The target was a DUF1579 domain-containing protein from Myxococcia.

Target sequence: MCLTLSGTLNWNDGQQRTFDQIIFSAQGQPVRTRASLMDCYPEEIVDRISFDYKWEENGPTYTVQLRRNGGEFSGSSHTSAGPTNEDIRCRLYRRTDQEILLLGRWIDGKDHFEWRAIIAID

Starting minibinder sequence: MIKLEIKNKKIRLILSDGGDEIEAYARDPSDLKDFVEDLKRFGLIDEKEEKLLNKLVEELKKLLKKLEKVEVKKYFDSVEEAVEYVEKKLEEA

This is the structural model for those sequences.
């Protein structure tokens, strides 16, 4: 069993979505408790980020998977139909003891977006 | 408004405004440049704050290069006060 958290996902074109779960991994394993994530430096120990969201209520679920590459996380998304070829990047910051903030860029073909996620820890 | 922690050449920088906080933890000062860039890009700081924070990052680079051991845990009312503190520490070295 791993720690799953909820949050909001915003793009700079005004679109907003929520997600019910985001999974942070450290040393290749999903983090299991809020304490093991927030009593450390999550911006240092986290090596993978994964979350699901839906663009349309009746549409496919998109799974975003990001891996640490130096000081940044990068990766893409996929659905049951396969990879989307999006280029998704972010950096992770702590916002108070109760929130994680992801700030990044989201490239979908020719479209370039800035995106953020705010993840409530409690 | 700003808390600076340095231990074992690692930097923790916390910016507070109206009850909101955002924190960066950096293994070296170059990570703080990325932090300032993200803050500006996402509208979380203005141009004046950006210039002062970049100055702080540059002074911290000098401090950590000049001194083998630096330990700091201090709050400042402003970024300007933090810059002045680091500049004074450089002079004392």
């Amino acid at each position: 069993m791993c720690l799953t958290l909820s949050g909001t996902l915003n793009w700079n074109d005004g679109q907003q979505r929520t997600f019910d779960q985001i999974i942070f991994s450290a040393q290749g394993q999903p983090v299991r408790t809020r304490a093991s994530l927030m009593d450390c430096y999550p911006e240092e120990i986290v090596d993978r980020i994964s979350f699901d969201y839906k663009w349309e209520e009746n549409g496919p679920t998109y799974t975003v998977q990001l891996r640490r590459n130096g000081g940044e996380f990068s990766g893409s998304s996929h659905t049951s139909a396969g990879p989307t070829n999006e280029d998704i990047r972010c950096r992770l910051y702590r916002r108070t003891d109760q929130e994680i903030l992801l700030l990044g860029r989201w490239i979908d073909g020719k479209d370039h977006f800035e995106w953020r996620a705010i993840i409530a820890i409690d | 408004m700003i808390k600076l922690e340095i231990k074992n050449k690692k930097i923790r920088l916390i910016l507070s405004d109206g009850g909101d906080e955002i924190e960066a933890y950096a293994r070296d000062p170059s990570d703080l440049k990325d932090f300032v860039e993200d803050l500006k890009r996402f509208g979380l700081i203005d141009e004046k704050e950006e210039k002062l924070l970049n100055k702080l990052v540059e002074e911290l680079k000098k401090l950590l290069k000049k001194l083998e051991k630096v330990e700091v845990k201090k709050y400042f009312d402003s970024v300007e006060e933090a810059v002045e503190y680091v500049e004074k520490k450089l002079e004392e070295a």

All structures and binding effects described here were predicted by computation, and none was measured.

The first trial made Asp38Glu and Phe42Val in the starting binder, the initial working design. Once these swaps were made, the predicted interaction was severely undermined. Both lay in the binder's first helix, where Asp38 had formed a salt bridge with target Arg91 and a hydrogen bond with Tyr93, and Phe42 had packed against target Leu103, Gly104, Glu114 and Trp115. Glutamate lengthens the acid and valine removes the ring, so either could have spoiled the fit. The variant could not be placed reliably.

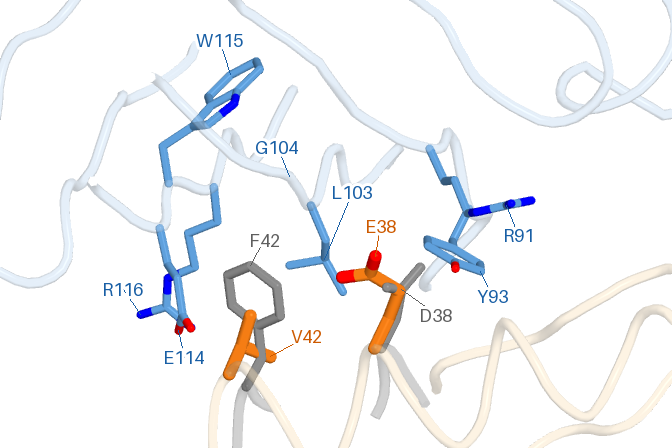
Asp38Glu and Phe42Val near target Arg91, Tyr93, Leu103 and Trp115, with old side chains gray, new ones orange and target residues blue. Each close-up shows one of several predicted models, with close polar atoms joined by dashes; the discussion ignores those that don't recur across predictions.

In the second trial, Ala24Glu with Asp38Asn was predicted to be unfavorable for binding. Ala24, in the binder's third strand, had rested against target Tyr93. The swaps put a larger, charged group beside that ring and removed the charge that paired with target Arg91. Either might have been costly, but the binding geometry was uncertain.

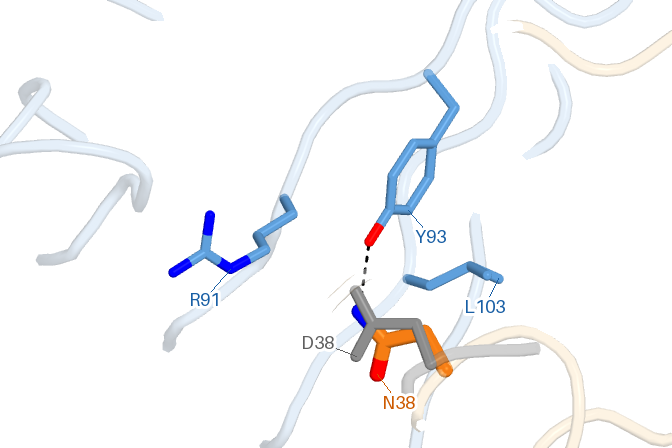
Asp38Asn with target Arg91, Tyr93 and Leu103.

For the third trial, Arg27Asn with Asp38Tyr, the model indicated greatly impaired binding. The loop swap removed a positive charge near target Arg68, which would ordinarily help. Tyrosine, however, may have been too bulky for the space Asp38 occupied beside target Arg91 and Tyr93. No dependable pose emerged to check this.

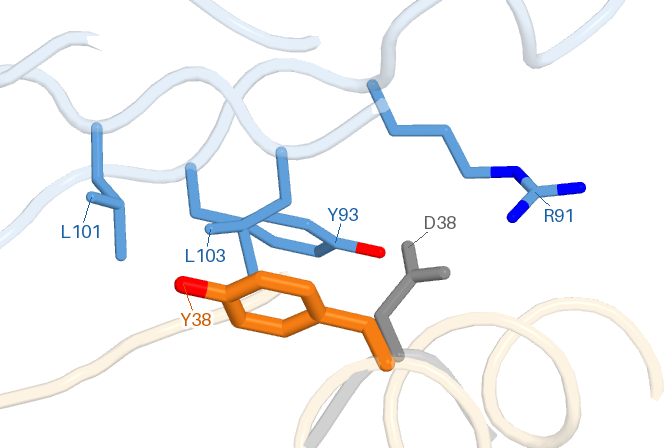
Asp38Tyr, laid onto the earlier design's pose, with target Arg91, Tyr93, Leu101 and Leu103.

Once Tyr25His and Asp34Asn were made in the fourth trial, the predicted interaction remained about that of the working design. On the third strand, histidine packed against target Tyr41, Glu43 and Glu44 as tyrosine had, trading a hydrogen bond with Glu43 for one with Glu44. In the helix, Asn34 still lay against target Arg91 but lost the salt bridge, while binder Glu23 gained one with target Arg94. Similar shapes apparently sufficed, but the swaps were not kept.

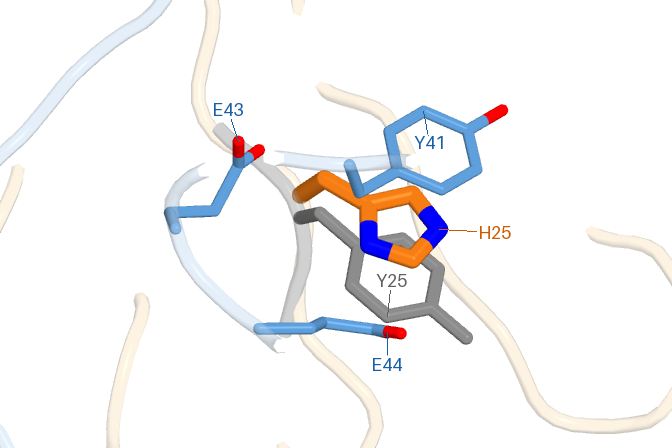
Tyr25His with target Tyr41, Glu43 and Glu44.

The fifth trial, Glu21Tyr with Leu44Arg, was computed to be unfavorable for binding. Binder Glu21 had paired its backbone with target Thr96, a bond that needs no particular side chain, and the loop residue Leu44 had made no lasting contact. The swaps made the binder more positive, which might suit this arginine-rich surface poorly, but without a trustworthy pose the cause remained open.

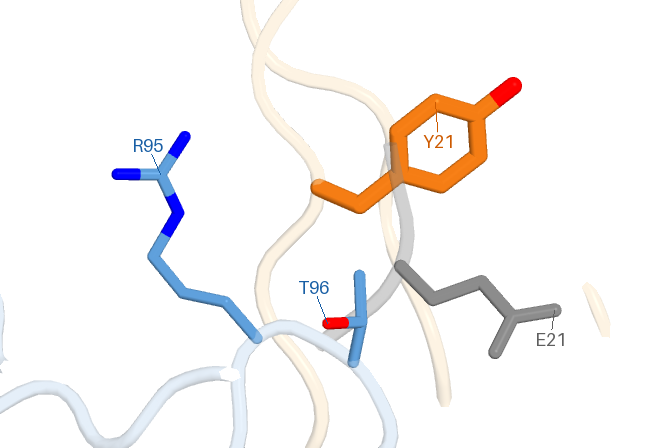
Glu21Tyr with target Arg95 and Thr96.

The model's verdict on the sixth trial, Phe35Ile with Asp38Pro, was essentially unaltered binding. In the helix, Phe35 had packed on target Tyr93, whereas Ile35 made a hydrogen bond with it involving the backbone. Pro38 gave up aspartate's polar bonds and packed against target Tyr93 and Leu103, and binder Leu39 also reached Tyr93. Although proline usually strains a helix, the new packing may have compensated, so an acid at position 38 was not indispensable. The working design stood.

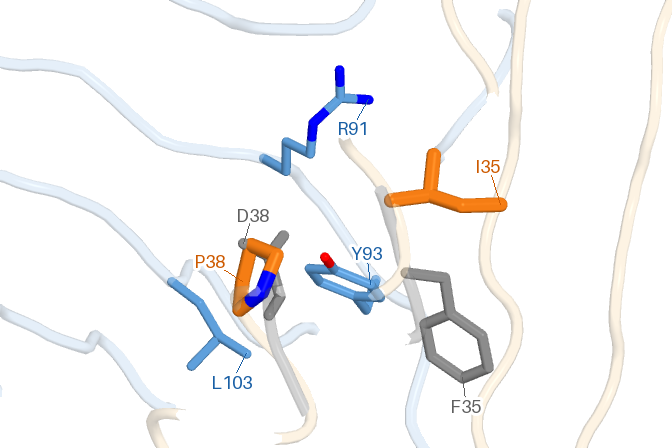
Phe35Ile and Asp38Pro with target Arg91, Tyr93 and Leu103.

With Glu23Gly and Phe35Leu in place in the seventh trial, the modelled interaction was undermined. Binder Glu23 had packed against target Arg94 and paired backbones with it, as neighboring strands do in a sheet. Flexible glycine may have loosened that pairing, and leucine may have covered target Tyr93 less well than phenylalanine. The pose was too uncertain to tell.

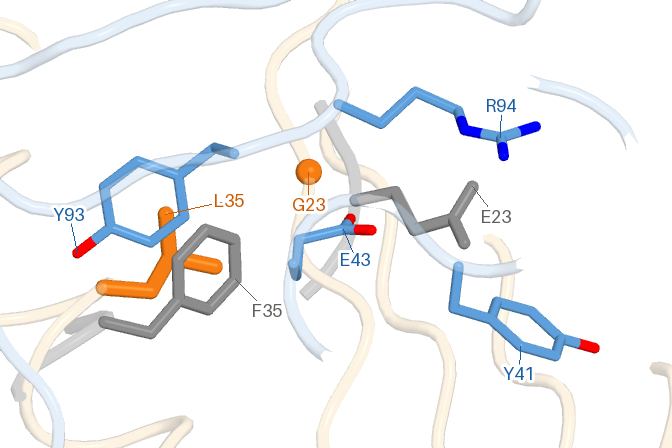
Glu23Gly and Phe35Leu with target Tyr41, Glu43, Tyr93 and Arg94.

In the eighth trial, Phe35Tyr with Phe42Trp was predicted to be strongly unfavorable for binding. Both swaps enlarged rings that already touched the target, one at Tyr93 and the other at the patch around Leu103 and Trp115. Crowding was a plausible cause, though the model found no convincing arrangement for the complex.

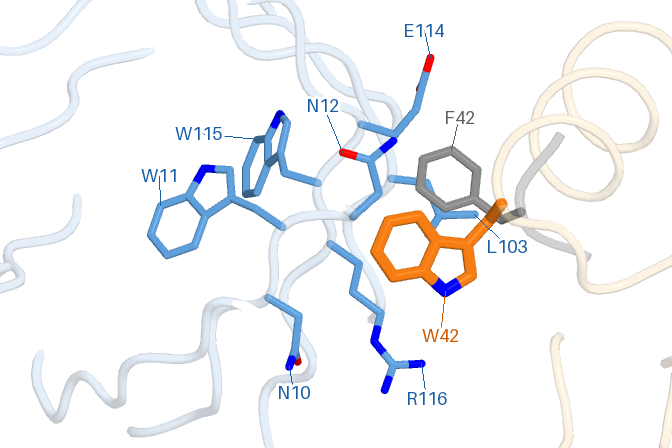
Phe42Trp with target Asn12, Leu103, Glu114, Trp115 and Arg116.

For the ninth trial, Glu21Asp with Ile22Gln, the model returned little change in binding. The binder shifted, and position 21 on its third strand exchanged backbone pairing with target Thr96 for a hydrogen bond with Arg95. Ile22 had packed on target Tyr93, while the polar Gln22 only grazed Arg95 and Arg116. Binder Glu23 lost its backbone bond to target Arg94 but packed on Arg95. This alternative arrangement was not adopted.

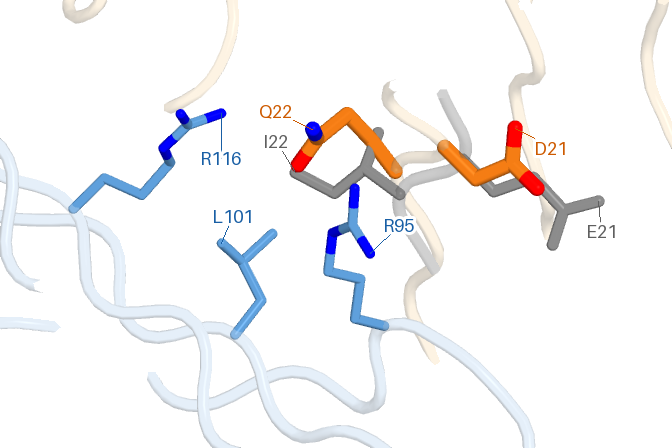
Glu21Asp and Ile22Gln, with the old binder laid onto the new pose, near target Arg95, Leu101 and Arg116.

Once Tyr25Phe and Leu44Tyr were made in the tenth trial, the predicted interaction was strengthened. Phe25 kept tyrosine's contacts with target Tyr41, Glu43 and Glu44, suggesting that the hydroxyl was dispensable. In the binder's loop, Tyr44 packed against target Leu101 and Leu103, which leucine had not steadily reached. Covering these nonpolar side chains was the likelier source of the gain, although neither swap was tested alone. Both entered the working design.

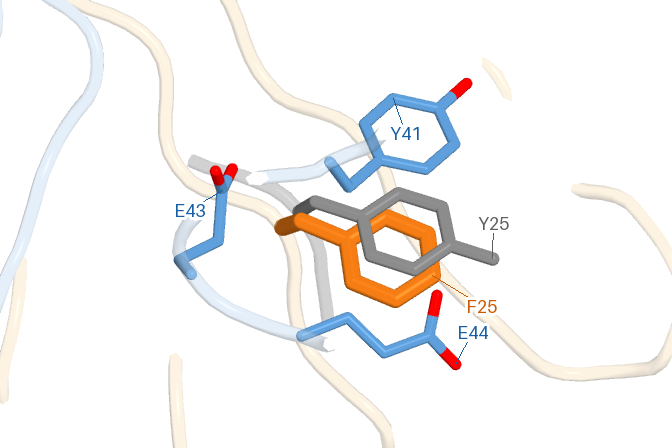
Tyr25Phe with target Tyr41, Glu43 and Glu44.

The eleventh trial, Asp38Leu with Arg41Tyr, was computed to be highly unfavorable for binding. Leucine could not reproduce Asp38's polar bonds to target Arg91 and Tyr93, and tyrosine put a rigid ring where the flexible binder Arg41 had lain against target Glu114. Since proline had been tolerated at position 38, lost charge alone seemed an incomplete explanation. No reliable pose was obtained.

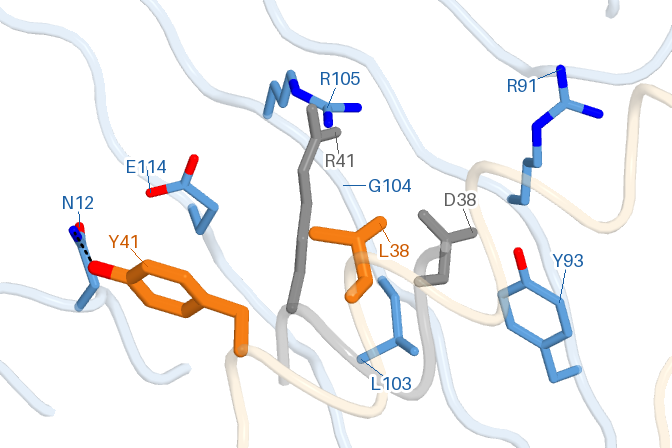
Asp38Leu and Arg41Tyr with target Arg91, Tyr93, Leu103, Arg105 and Glu114.

The model reported impaired binding for the twelfth trial, Glu23Arg with Asp34Thr. Arg23 kept the backbone pairing with target Arg94 but brought a like charge beside it. Thr34 touched target Arg91 without a salt bridge, though binder Asp31 supplied one. Binder Phe25 also lost its packing on target Tyr41 and its hydrogen bond with Glu43. Because neutralizing position 34 had been tolerated earlier, repulsion at position 23 was the stronger suspect.

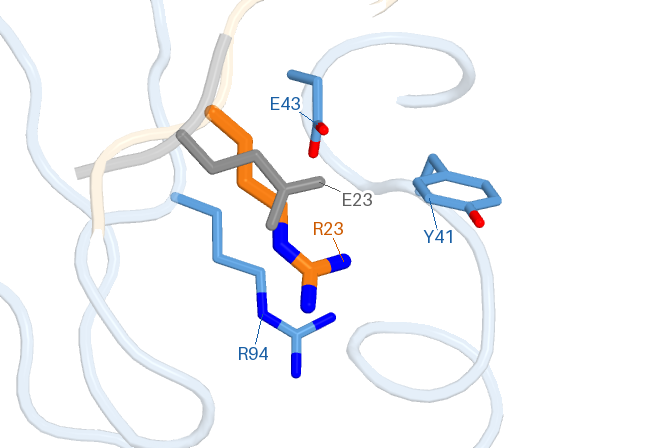
Glu23Arg with target Tyr41, Glu43 and Arg94.

After Asp20Tyr and Asp38Ala were made in the thirteenth trial, the predicted interaction was greatly weakened. Asp20, on the binder's third strand, had formed a salt bridge with target Arg95, as Asp38 had with Arg91. Removing both acids probably left these arginines poorly complemented, although the variant's position on the target was unresolved.

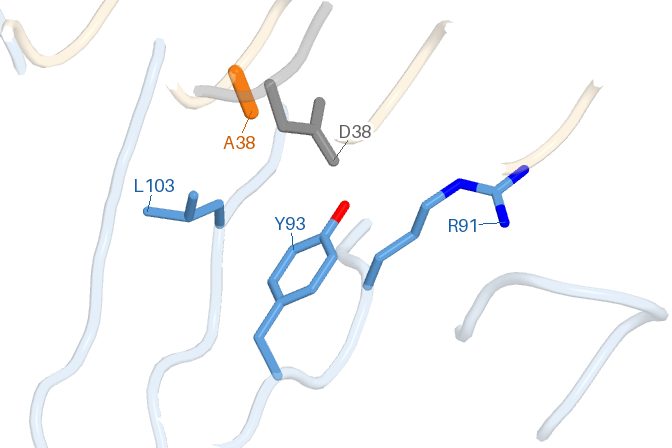
Asp38Ala with target Arg91, Tyr93 and Leu103.

In the fourteenth trial, Ile2Val with Phe35Lys was predicted to be strongly favorable for binding. Position 2, in the binder's first strand, had no consistent target contact before or after. Phe35 had only packed on target Tyr93, whereas Lys35 lay against both Arg91 and Tyr93, made a hydrogen bond with Tyr93 involving the backbone, and formed a salt bridge with target Glu43. Binder Leu39 also settled onto Tyr93. A flexible chain with a polar tip may have fitted this mixed surface better than a ring, though an indirect contribution from Val2 could not be excluded. Both swaps were carried forward.

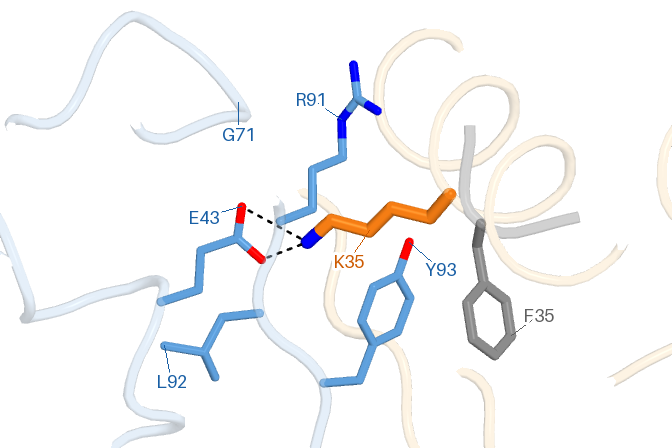
Phe35Lys with target Glu43, Gly71, Arg91, Leu92 and Tyr93.

For the fifteenth trial, Lys10Arg with Asp31Glu, the model indicated roughly unaltered binding. Arg10, in the second strand, preserved lysine's salt bridge with target Glu44. In the helix, Asp31 had sat near the like charge of target Glu43, while Glu31 packed on target Gly71. Binder Lys35 exchanged its salt bridge for a hydrogen bond to the backbone of target Leu92, suggesting that the bridge was replaceable. Neither swap was retained.

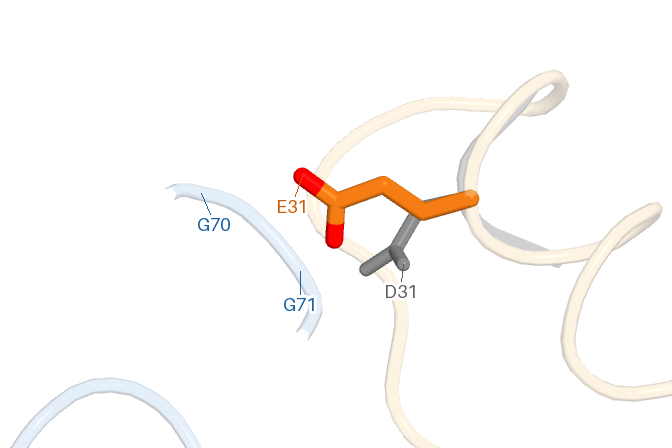
Asp31Glu with target Gly70 and Gly71.

Once Lys35His and Phe42Met were made in the sixteenth trial, the computed interaction was undermined. His35 still packed on target Arg91 and Tyr93 and hydrogen-bonded to the latter, but lacked the bridge to Glu43. Met42 touched target Leu103 and Arg116, giving up phenylalanine's contacts with Gly104, Glu114 and Trp115. Losing the flat ring from that patch plausibly contributed, though the two effects were not separated.

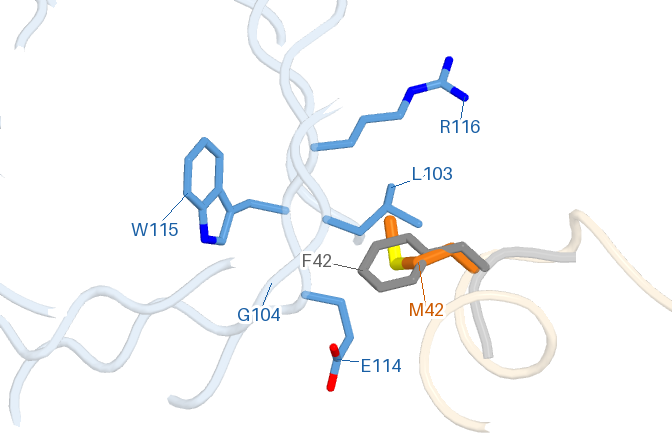
Phe42Met with target Leu103, Gly104, Glu114, Trp115 and Arg116.

The seventeenth trial, Ala24Leu with Lys35Glu, was predicted to be about neutral for binding. Leu24 packed on target Tyr93 as alanine had. Glu35 kept only its packing on that ring, and binder Leu39 lost contact with it, while binder Glu21 and Ile22 gained packing on target Thr96 and Arg95. These gains may have offset the losses, but tolerance of a reversed charge argued against crediting the earlier improvement to lysine's salt bridge alone. The working design was unchanged.

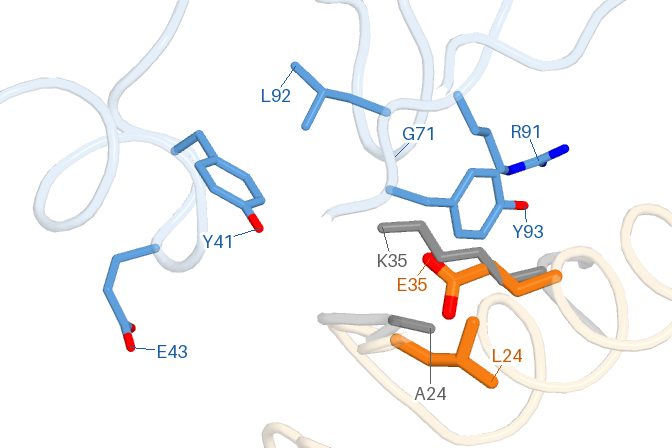
Ala24Leu and Lys35Glu with target Tyr41, Glu43, Arg91 and Tyr93.

The best design overall came from the fourteenth trial and carried Ile2Val, Tyr25Phe, Phe35Lys and Leu44Tyr. Its interface was modelled with confidence, and it was predicted to bind far better than the starting design.

Final sequence: MVKLEIKNKKIRLILSDGGDEIEAFARDPSDLKDKVEDLKRFGYIDEKEEKLLNKLVEELKKLLKKLEKVEVKKYFDSVEEAVEYVEKKLEEA

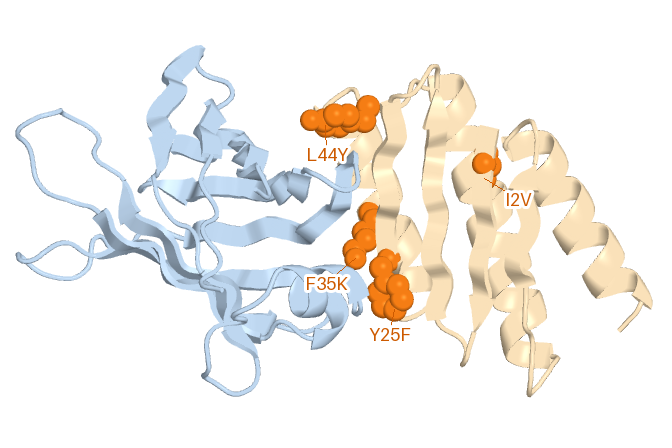
The final complex, with the target pale blue, the binder pale orange and side chains that differ from the start as orange spheres.

The predictions favored a binder that paired its third strand with the target's backbone at Arg94 and surrounded target Tyr93 with positions 24, 35, 38 and 39. Acids at binder positions 20, 23, 34 and 38 complemented target Arg95, Arg94 and Arg91, although the one at 34 appeared dispensable. Position 38 was best left as aspartate, since only proline, accompanied by Phe35Ile, replaced it without a predicted loss. Position 35 suited a long, flexible, polar side chain such as lysine, without strictly requiring a positive charge. Rings served at binder positions 25, 42 and 44: phenylalanine against target Tyr41 and Glu44, phenylalanine on the patch around Leu103 and Trp115, and tyrosine over Leu101 and Leu103, where it also hydrogen-bonded to Arg116. Lysine or arginine at binder position 10 matched target Glu44.

With the caution that every swap was tested in a pair, the predictions argued against replacing binder Phe42, putting glycine or arginine at position 23, burying an acid at position 24, introducing arginine at position 44, or stripping away the acids that faced the target's arginines.